The target is a BAH domain-containing protein from the Pentapetalae group of flowering plants, and the sequence used may be just one domain of it. The site is a patch of strands and loops, rich in aromatic side chains and bordered by charged ones.

Target sequence: MAKTRPGKKDMDPYTIRGTNKVVKAGDCVLMRPSDTSKPPYVARVEKIEQDNRNNVRVRVRWYYRPEESIGGRRQFHGAKELFLSDHFDVQSAHTIEGKCIVHSFKNYTKLENVGSEDYYCRFEYKAATGAFTPDRVAVYCKCEMPYNPDDLMVQCEGCKDWYHPGLCGHDY

The starting design is an 80-residue minibinder: NEIEEVKKVREELKKLGLGKPPAGPPDTAQKALEIIKKFPDKKKSAELIKLLYSDSEKFYEFLKNDPSLSEEEAEKILNQ

Co-folded model of the target and the binder:
């Protein structure tokens, strides 16, 4: 957990303006973009501080949407997929619109109902270079693409591998 | 009344720019990265890229005070 900087006051927890929702370090938040046609930014809160002028600031680690990354959105990226970046920032706490949950990929695929505030992450992302960790994940089907949880896939009873119906041709 | 007081507070925040997202979110940072990569001084570029992603407050302070950057170059980065 990030240490409060000298001369700053710890403001954990923080109540989102106009709501009853409380934010603490470690929580994930939705943050208002200047372009209101865009979806909100997603960040993990590292620390919440009040400065000498009584402004509440939040230190965050940005999640990137695939379309925000250097490589752009690929076909195997799910609609709710995020990358945990090495991009840290300081934002006004007033930009926080709400809370969200960024699940591990494993836990996301086990959700019975995916809500509007549910996201998942399976990659760390280096913002300056576009590199991912891990740089390889399990691939499936003859197309050899990572699993997209938004896609229909079927398991062959014989080989136990997973395939896209009709896209990559495999008899079931 | 509370409604009028809230409107007054909101107008004061707009004057201070607090109703806008701060600089440095993912898409704004990507635009700044593209500009910084074009600088001929690669040591300066590397330092700026490090600050852009690690300490946005120092990033902007560094840009405004760097004698090797013109005000126009700094303004381009700050207004992305």
């Amino acid at each position: 957990m990030a240490k409060t900087r000298p001369g700053k006051k710890d403001m954990d927890p923080y109540t989102i303006r106009g709501t009853n929702k409380v934010v603490k370090a470690g929580d994930c938040v939705l943050m208002r973009p200047s372009d209101t046609s865009k979806p909100p930014y997603v960040a993990r809160v590292e620390k919440i501080e009040q400065d000498n002028r009584n402004n509440v600031r939040v230190r965050v680690r940005w999640y990137y949407r695939p379309e925000e990354s250097i490589g752009g959105r690929r076909q195997f990226h799910g609609a709710k997929e995020l990358f945990l970046s090495d991009h840290f920032d300081v934002q006004s706490a007033h930009t926080i619109e709400g809370k969200c949950i960024v699940h591990s990929f494993k836990n996301y695929t086990k959700l019975e109902n995916v809500g509007s505030e549910d996201y998942y992450c399976r990659f760390e992302y280096k913002a300056a270079t576009g590199a991912f960790t891990p740089d390889r994940v399990a691939v499936y089907c003859k197309c050899e693409m990572p699993y997209n949880p938004d896609d229909l896939m079927v398991q062959c009873e014989g080989c136990k591998d997973w395939y896209h119906p009709g896209l990559c041709g495999h008899d079931y | 009344n509370e409604i009028e007081e809230v409107k007054k507070v909101r107008e004061e925040l707009k004057k201070l720019g607090l109703g806008k997202p701060p600089a440095g979110p993912p898409d704004t940072a990507q635009k700044a990265l593209e500009i910084i990569k074009k600088f001929p001084d690669k040591k300066k570029s590397a330092e700026l890229i490090k600050l852009l992603y690690s300490d946005s407050e120092k990033f902007y302070e560094f840009l405004k005070n760097d004698p090797s950057l013109s005000e126009e170059e700094a303004e381009k980065i700050l207004n992305q």

Nothing here is measured in a lab; structures and outcomes alike are computed predictions.

Initially, binder Pro25 and Pro26 lie against target Tyr41 and Trp62, binder Asp27 pairs with target Lys38, and binder Tyr53, Ser56 and Glu57 follow the target stretch from His87 to Val90. Each round mutates the reference, meaning the best binder so far.

## Round 1: Tyr53

Glycine in place of Tyr53, in helix 3, scores far below the reference. The tyrosine rests on target His87, Ala127 and Ala128 and makes a backbone hydrogen bond with target Phe88, whereas the variant cannot be placed reliably. Glycine probably both empties that space and loosens the helix.

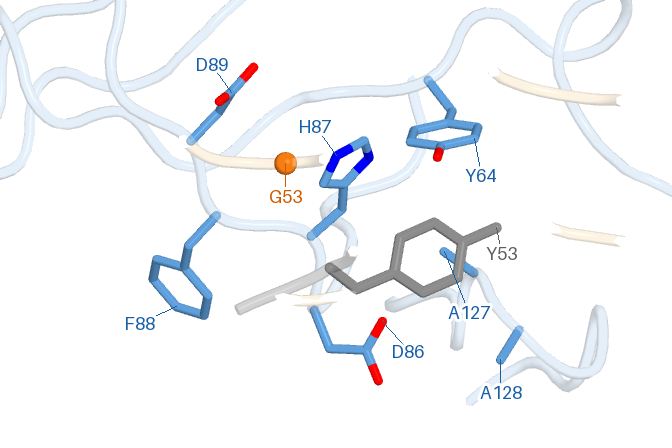
Glycine (orange) in place of Tyr53 (gray), overlaid on the reference pose, with target residues including His87, Phe88 and Ala127 in blue. Throughout, dashed lines are the polar contacts of just the one model drawn; the text counts only contacts that most of the models share.

## Round 2: Gly24

Arginine in place of Gly24, in the loop before helix 2, ranks lower. Neither residue does more than graze the target. Binder Glu57 gains a salt bridge to target Arg57, but binder Pro22 leaves target Gln91, Pro26 leaves target Trp62, and Asp27 loses its hydrogen bond to target Tyr41. The long side chain seems to unsettle its neighbours.

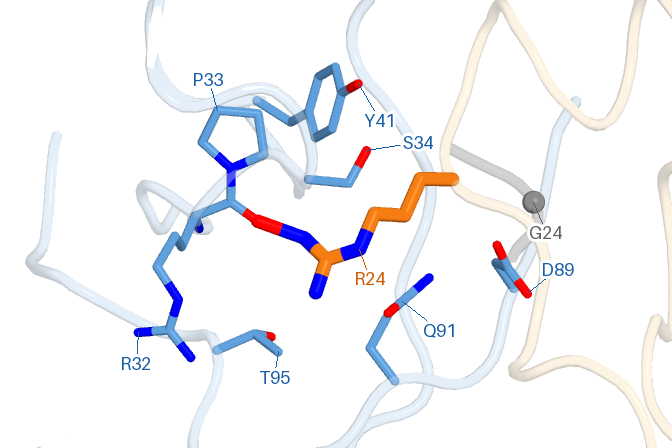
Arginine in place of Gly24, with target Tyr41, Asp89 and Gln91.

## Round 3: Tyr53

Phenylalanine in place of Tyr53 is predicted to be advantageous, and this design becomes the reference. The ring keeps the same packing and backbone bond, so the hydroxyl appears dispensable. Binder Gln30 now lies against target Tyr64, hydrogen-bonding to it and to the backbone of target Ala127. Perhaps losing the hydroxyl lets helix 2 settle closer.

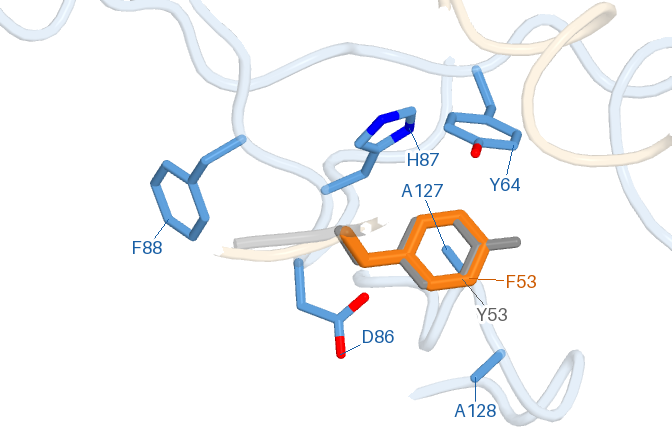
Phenylalanine in place of Tyr53, with target Tyr64, His87, Ala127 and Ala128.

## Round 4: Ser54 and Glu57

With alanine in place of Ser54 and proline in place of Glu57, predicted affinity is far lower. In the reference, Ser54 of helix 3 brushes target Phe88 and Glu57 of helix 4 pairs with target Arg57; the variant has no dependable pose. Proline removes a charge and a backbone NH, making it the likelier cause, though neither mutation is tested alone.

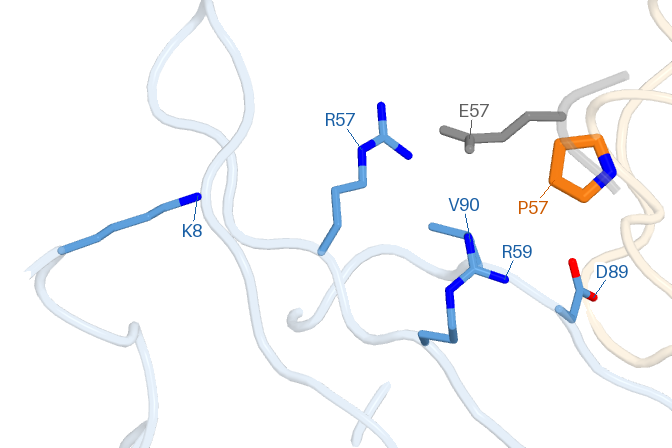
Proline in place of Glu57, with target Arg57, Arg59, Asp89 and Val90.

## Round 5: Asp27 and Gln30

Lysine in place of Asp27 and leucine in place of Gln30, both in helix 2, rank far lower together. Asp27's salt bridge to target Lys38 and hydrogen bond to target Tyr41 give way to a positive charge beside Lys38. Leucine reaches target Ile70 but cannot make glutamine's hydrogen bonds, and binder Pro26 comes off target Trp62. Either mutation could account for the drop.

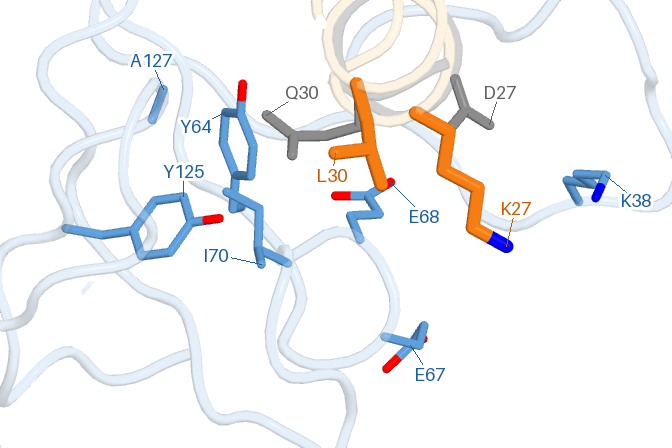
Lysine in place of Asp27 and leucine in place of Gln30, with target Lys38, Tyr64 and Ile70.

## Round 6: Glu34

Glutamine in place of Glu34, in helix 2, is predicted to be severely damaging. The glutamate has no persistent target partner, yet the variant's placement becomes uncertain. The contacts do not explain this.

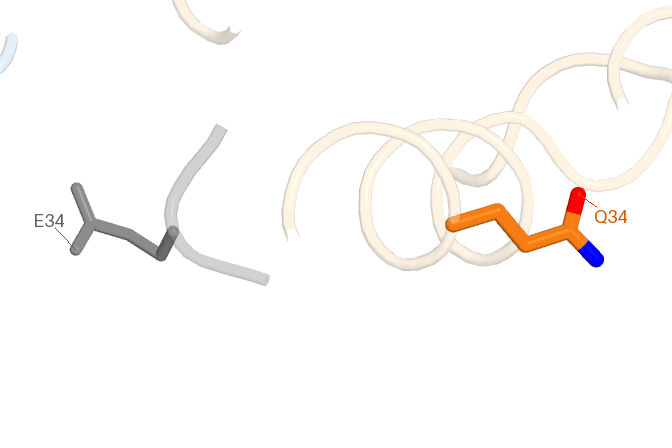
Glutamine in place of Glu34, overlaid on the reference pose, with no target residue near enough to draw.

## Round 7: Pro25

Glycine in place of Pro25 scores level with the reference, which stands. This loop position trades proline's packing on target Tyr41 and Trp62 for a backbone hydrogen bond to Tyr41, while binder Gly24 switches its backbone bond from target His87 to Gln91. Gains and losses plausibly cancel.

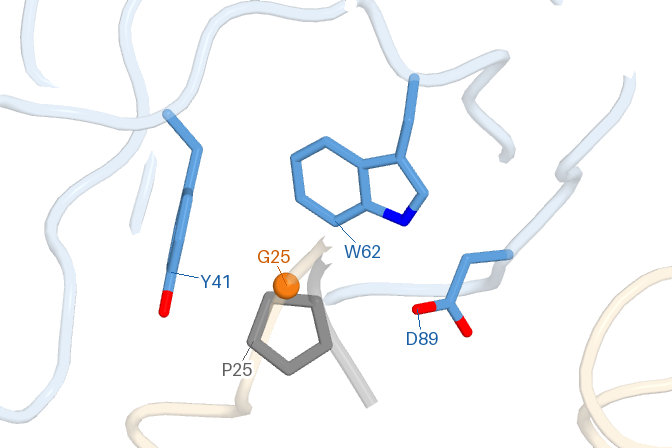
Glycine in place of Pro25, with target Tyr41, Trp62 and Asp89.

## Round 8: Pro22, Pro25 and Ser56

Glycine in place of both Pro22 and Pro25, with threonine in place of Ser56, ranks higher, and all three are carried forward. In helix 4, serine's hydrogen bond to target Asp89 gives way to threonine packing on Asp89 and bonding to the backbone of target Val90. Binder Tyr60 now bonds to Asp89 instead.

The new glycines only skim the target, and binder Gly24 again switches to target Gln91. Binder Gln30 loses its bond to target Tyr64, and Glu57 its bridge to target Arg57. Gly25 alone was neutral, which points to the other mutations or to the combination.

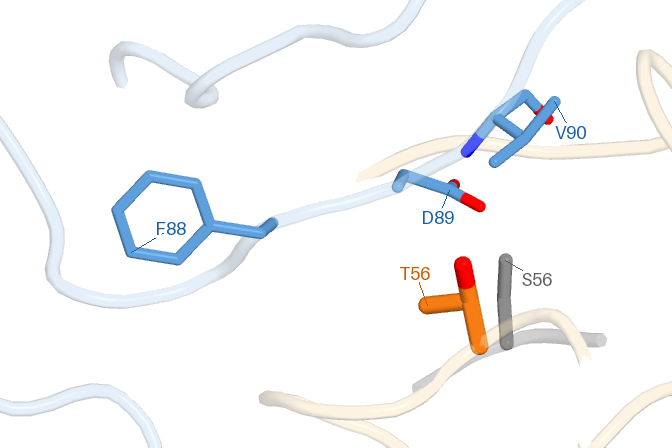
Threonine in place of Ser56, with target Phe88, Asp89 and Val90.

## Round 9: Asp41

Asparagine in place of Asp41 is predicted to be tolerated, without gain, and is not kept. Neither residue engages the target from this loop, so the charge probably matters little.

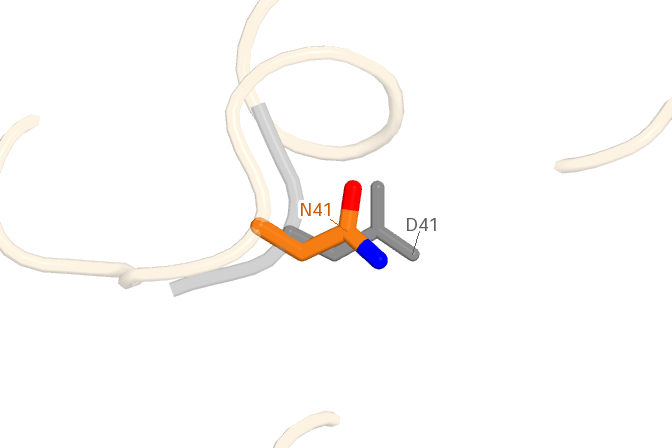
Asparagine in place of Asp41, with no target residue close enough to show.

## Round 10: Ile3 and Pro40

Leucine in place of Ile3 and lysine in place of Pro40 leave the ranking essentially unchanged, and the reference stays. These positions, in helix 1 and a loop, lie outside the interface before and after. Binder Lys31 moves away from the like charge of target Lys38, with no evident benefit.

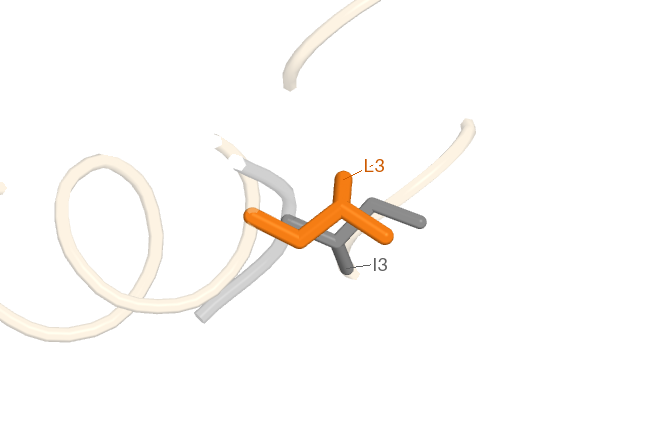
Leucine in place of Ile3, with no target residue within drawing range.

## Round 11: Asp27, Ala32 and Glu75

A design with glutamate in place of Asp27, valine in place of Ala32 and arginine in place of Glu75 scores below the reference. The longer acid still pairs with target Lys38 but no longer hydrogen-bonds to target Tyr41. Binder Gly24 loses its bond to target Gln91, while Gly22 gains a backbone bond with target Ser34. Aspartate may have the better reach, although positions 32 and 75, off the interface in helices 2 and 5, could act indirectly.

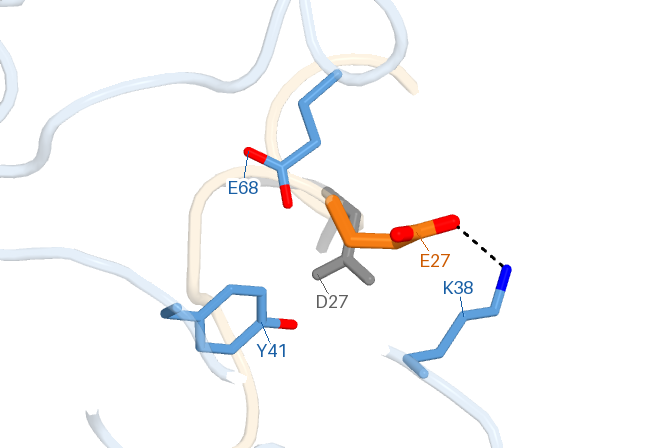
Glutamate in place of Asp27, with target Lys38, Tyr41 and Glu68.

## Round 12: Gly22

Asparagine in place of Gly22 ranks alongside the reference and is not retained. Where glycine makes only glancing contact, asparagine rests on target Ser92 and bonds to its backbone. Binder Gly25 gains a bond to target Tyr41, but Thr56 loses its bond to target Val90, apparently an even trade.

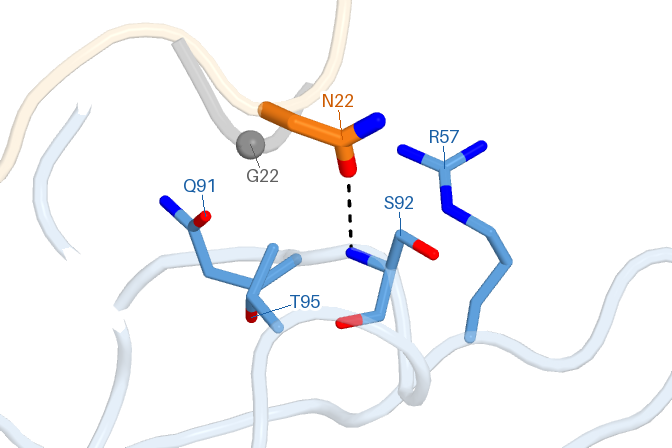
Asparagine in place of Gly22, with target Gln91, Ser92 and Thr95.

## Round 13: Glu47 and Asp55

With leucine in place of Glu47 and alanine in place of Asp55, predicted affinity is higher, giving a new reference. Position 47, in helix 3, stays clear of the target, while position 55, in the following loop, now just reaches target Phe88.

The larger change is next door: binder Thr56 exchanges its bond to target Val90 for one to target His87 and a backbone pairing with Phe88. Binder Gln30 regains its bond to target Tyr64, and Tyr60 releases target Asp89. Removing an acid near Phe88 may let the backbones approach, but the two mutations are not separated here.

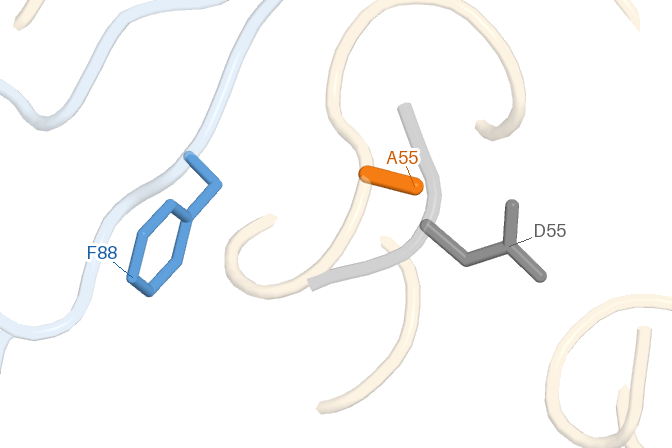
Alanine in place of Asp55, with target Phe88.

## Round 14: Gly22 and Ala55

Proline in place of Gly22 and aspartate in place of Ala55, both starting residues, are together predicted to be damaging. Their light contacts with target Gln91 and Phe88 disappear. Binder Thr56 loses its bonds to target His87 and Phe88, and Tyr60 returns to target Asp89. This reversal supports a role for Ala55, though the proline may also contribute.

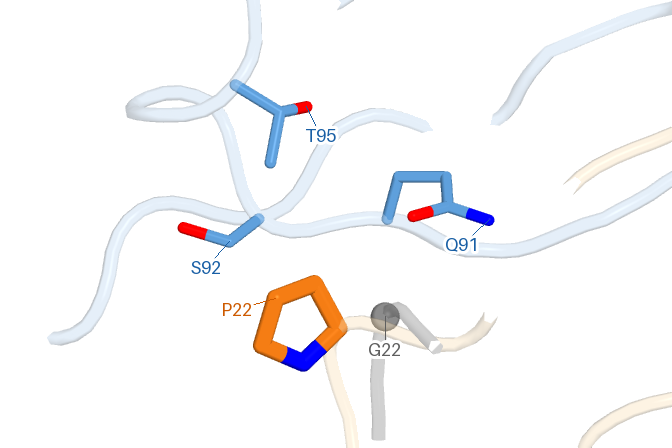
Proline in place of Gly22, with target Gln91, Ser92 and Thr95.

## Round 15: Pro21 and Ala29

Tryptophan in place of Pro21, with leucine in place of Ala29, scores far below the reference. Loop position 21, previously free, now lies on target Arg57 and Val90. In helix 2, leucine presses on target His87 and Ala127, where alanine merely brushed His87. Binder Gly22 and Tyr60 gain hydrogen bonds, but Gln30 shifts from target Tyr64 to Ile70. The added bulk may displace helix 2, costing more than the new contacts return.

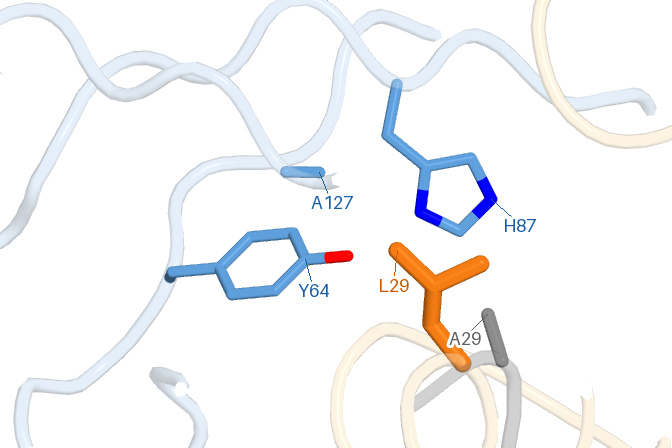
Leucine in place of Ala29, with target Tyr64, His87 and Ala127.

## Round 16: Asp27 and Glu72

Lysine in place of both Asp27 and Glu72 ranks far lower. Position 27 again loses its salt bridge and its hold on target Tyr41, leaving like charges together at target Lys38, and binder Gly24 lets go of target Gln91. Position 72, in helix 5, has no lasting target contact either way, so the charge reversal shared with round 5 is the likely cause.

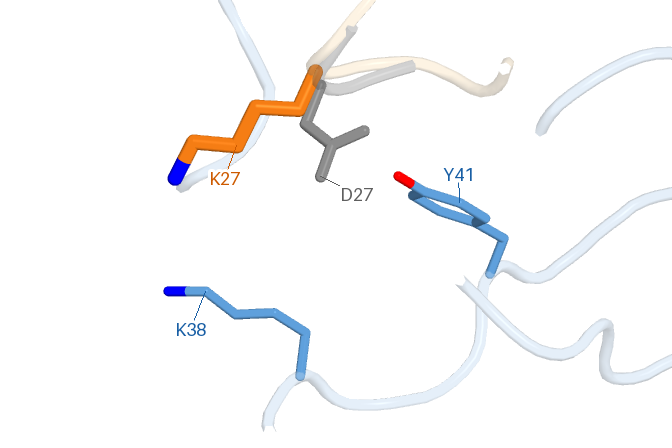
Lysine in place of Asp27, with target Lys38 and Tyr41.

## What the predictions favor

The best design comes from round 13 and ranks far above the start. It carries Gly22, Gly25, Leu47, Phe53, Ala55 and Thr56.

Final sequence: NEIEEVKKVREELKKLGLGKPGAGGPDTAQKALEIIKKFPDKKKSALLIKLLFSATEKFYEFLKNDPSLSEEEAEKILNQ

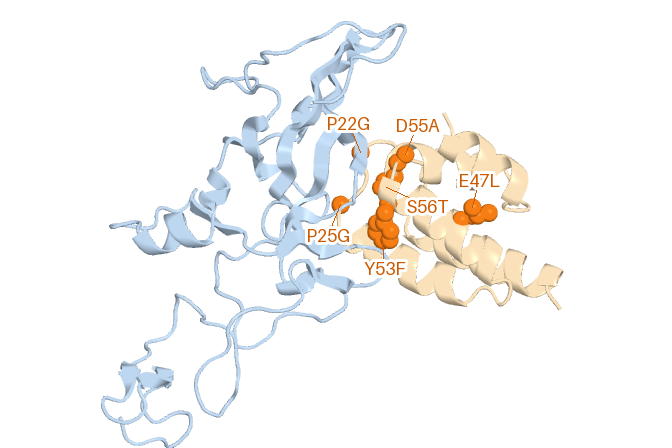
The final complex, with the target pale blue, the binder pale orange and side chains that differ from the start as orange spheres.

The predictions favor a binder that holds two neighbouring patches. On one, binder Pro26 sits among target Tyr41, Trp62 and Tyr64, a short acid at 27 meets target Lys38 and Tyr41, and glutamine at 30 links target Tyr64 and Ala127. Glycines at 24 and 25 add backbone hydrogen bonds.

On the other, an aromatic ring at binder position 53, preferably phenylalanine, covers target His87, Ala127 and Ala128, with binder Leu33 and Ile49 also against Ala128. A small neutral residue at 55 and threonine at 56 accompany backbone pairing with target Phe88, while binder Glu57 ends up bridging to target Arg59.

The predictions disfavor glycine at binder position 53, arginine at 24 and, for unclear reasons, glutamine at 34. On the less direct evidence of combined mutations, they also argue against a positive charge at 27, proline at 57 and added bulk at 21 and 29.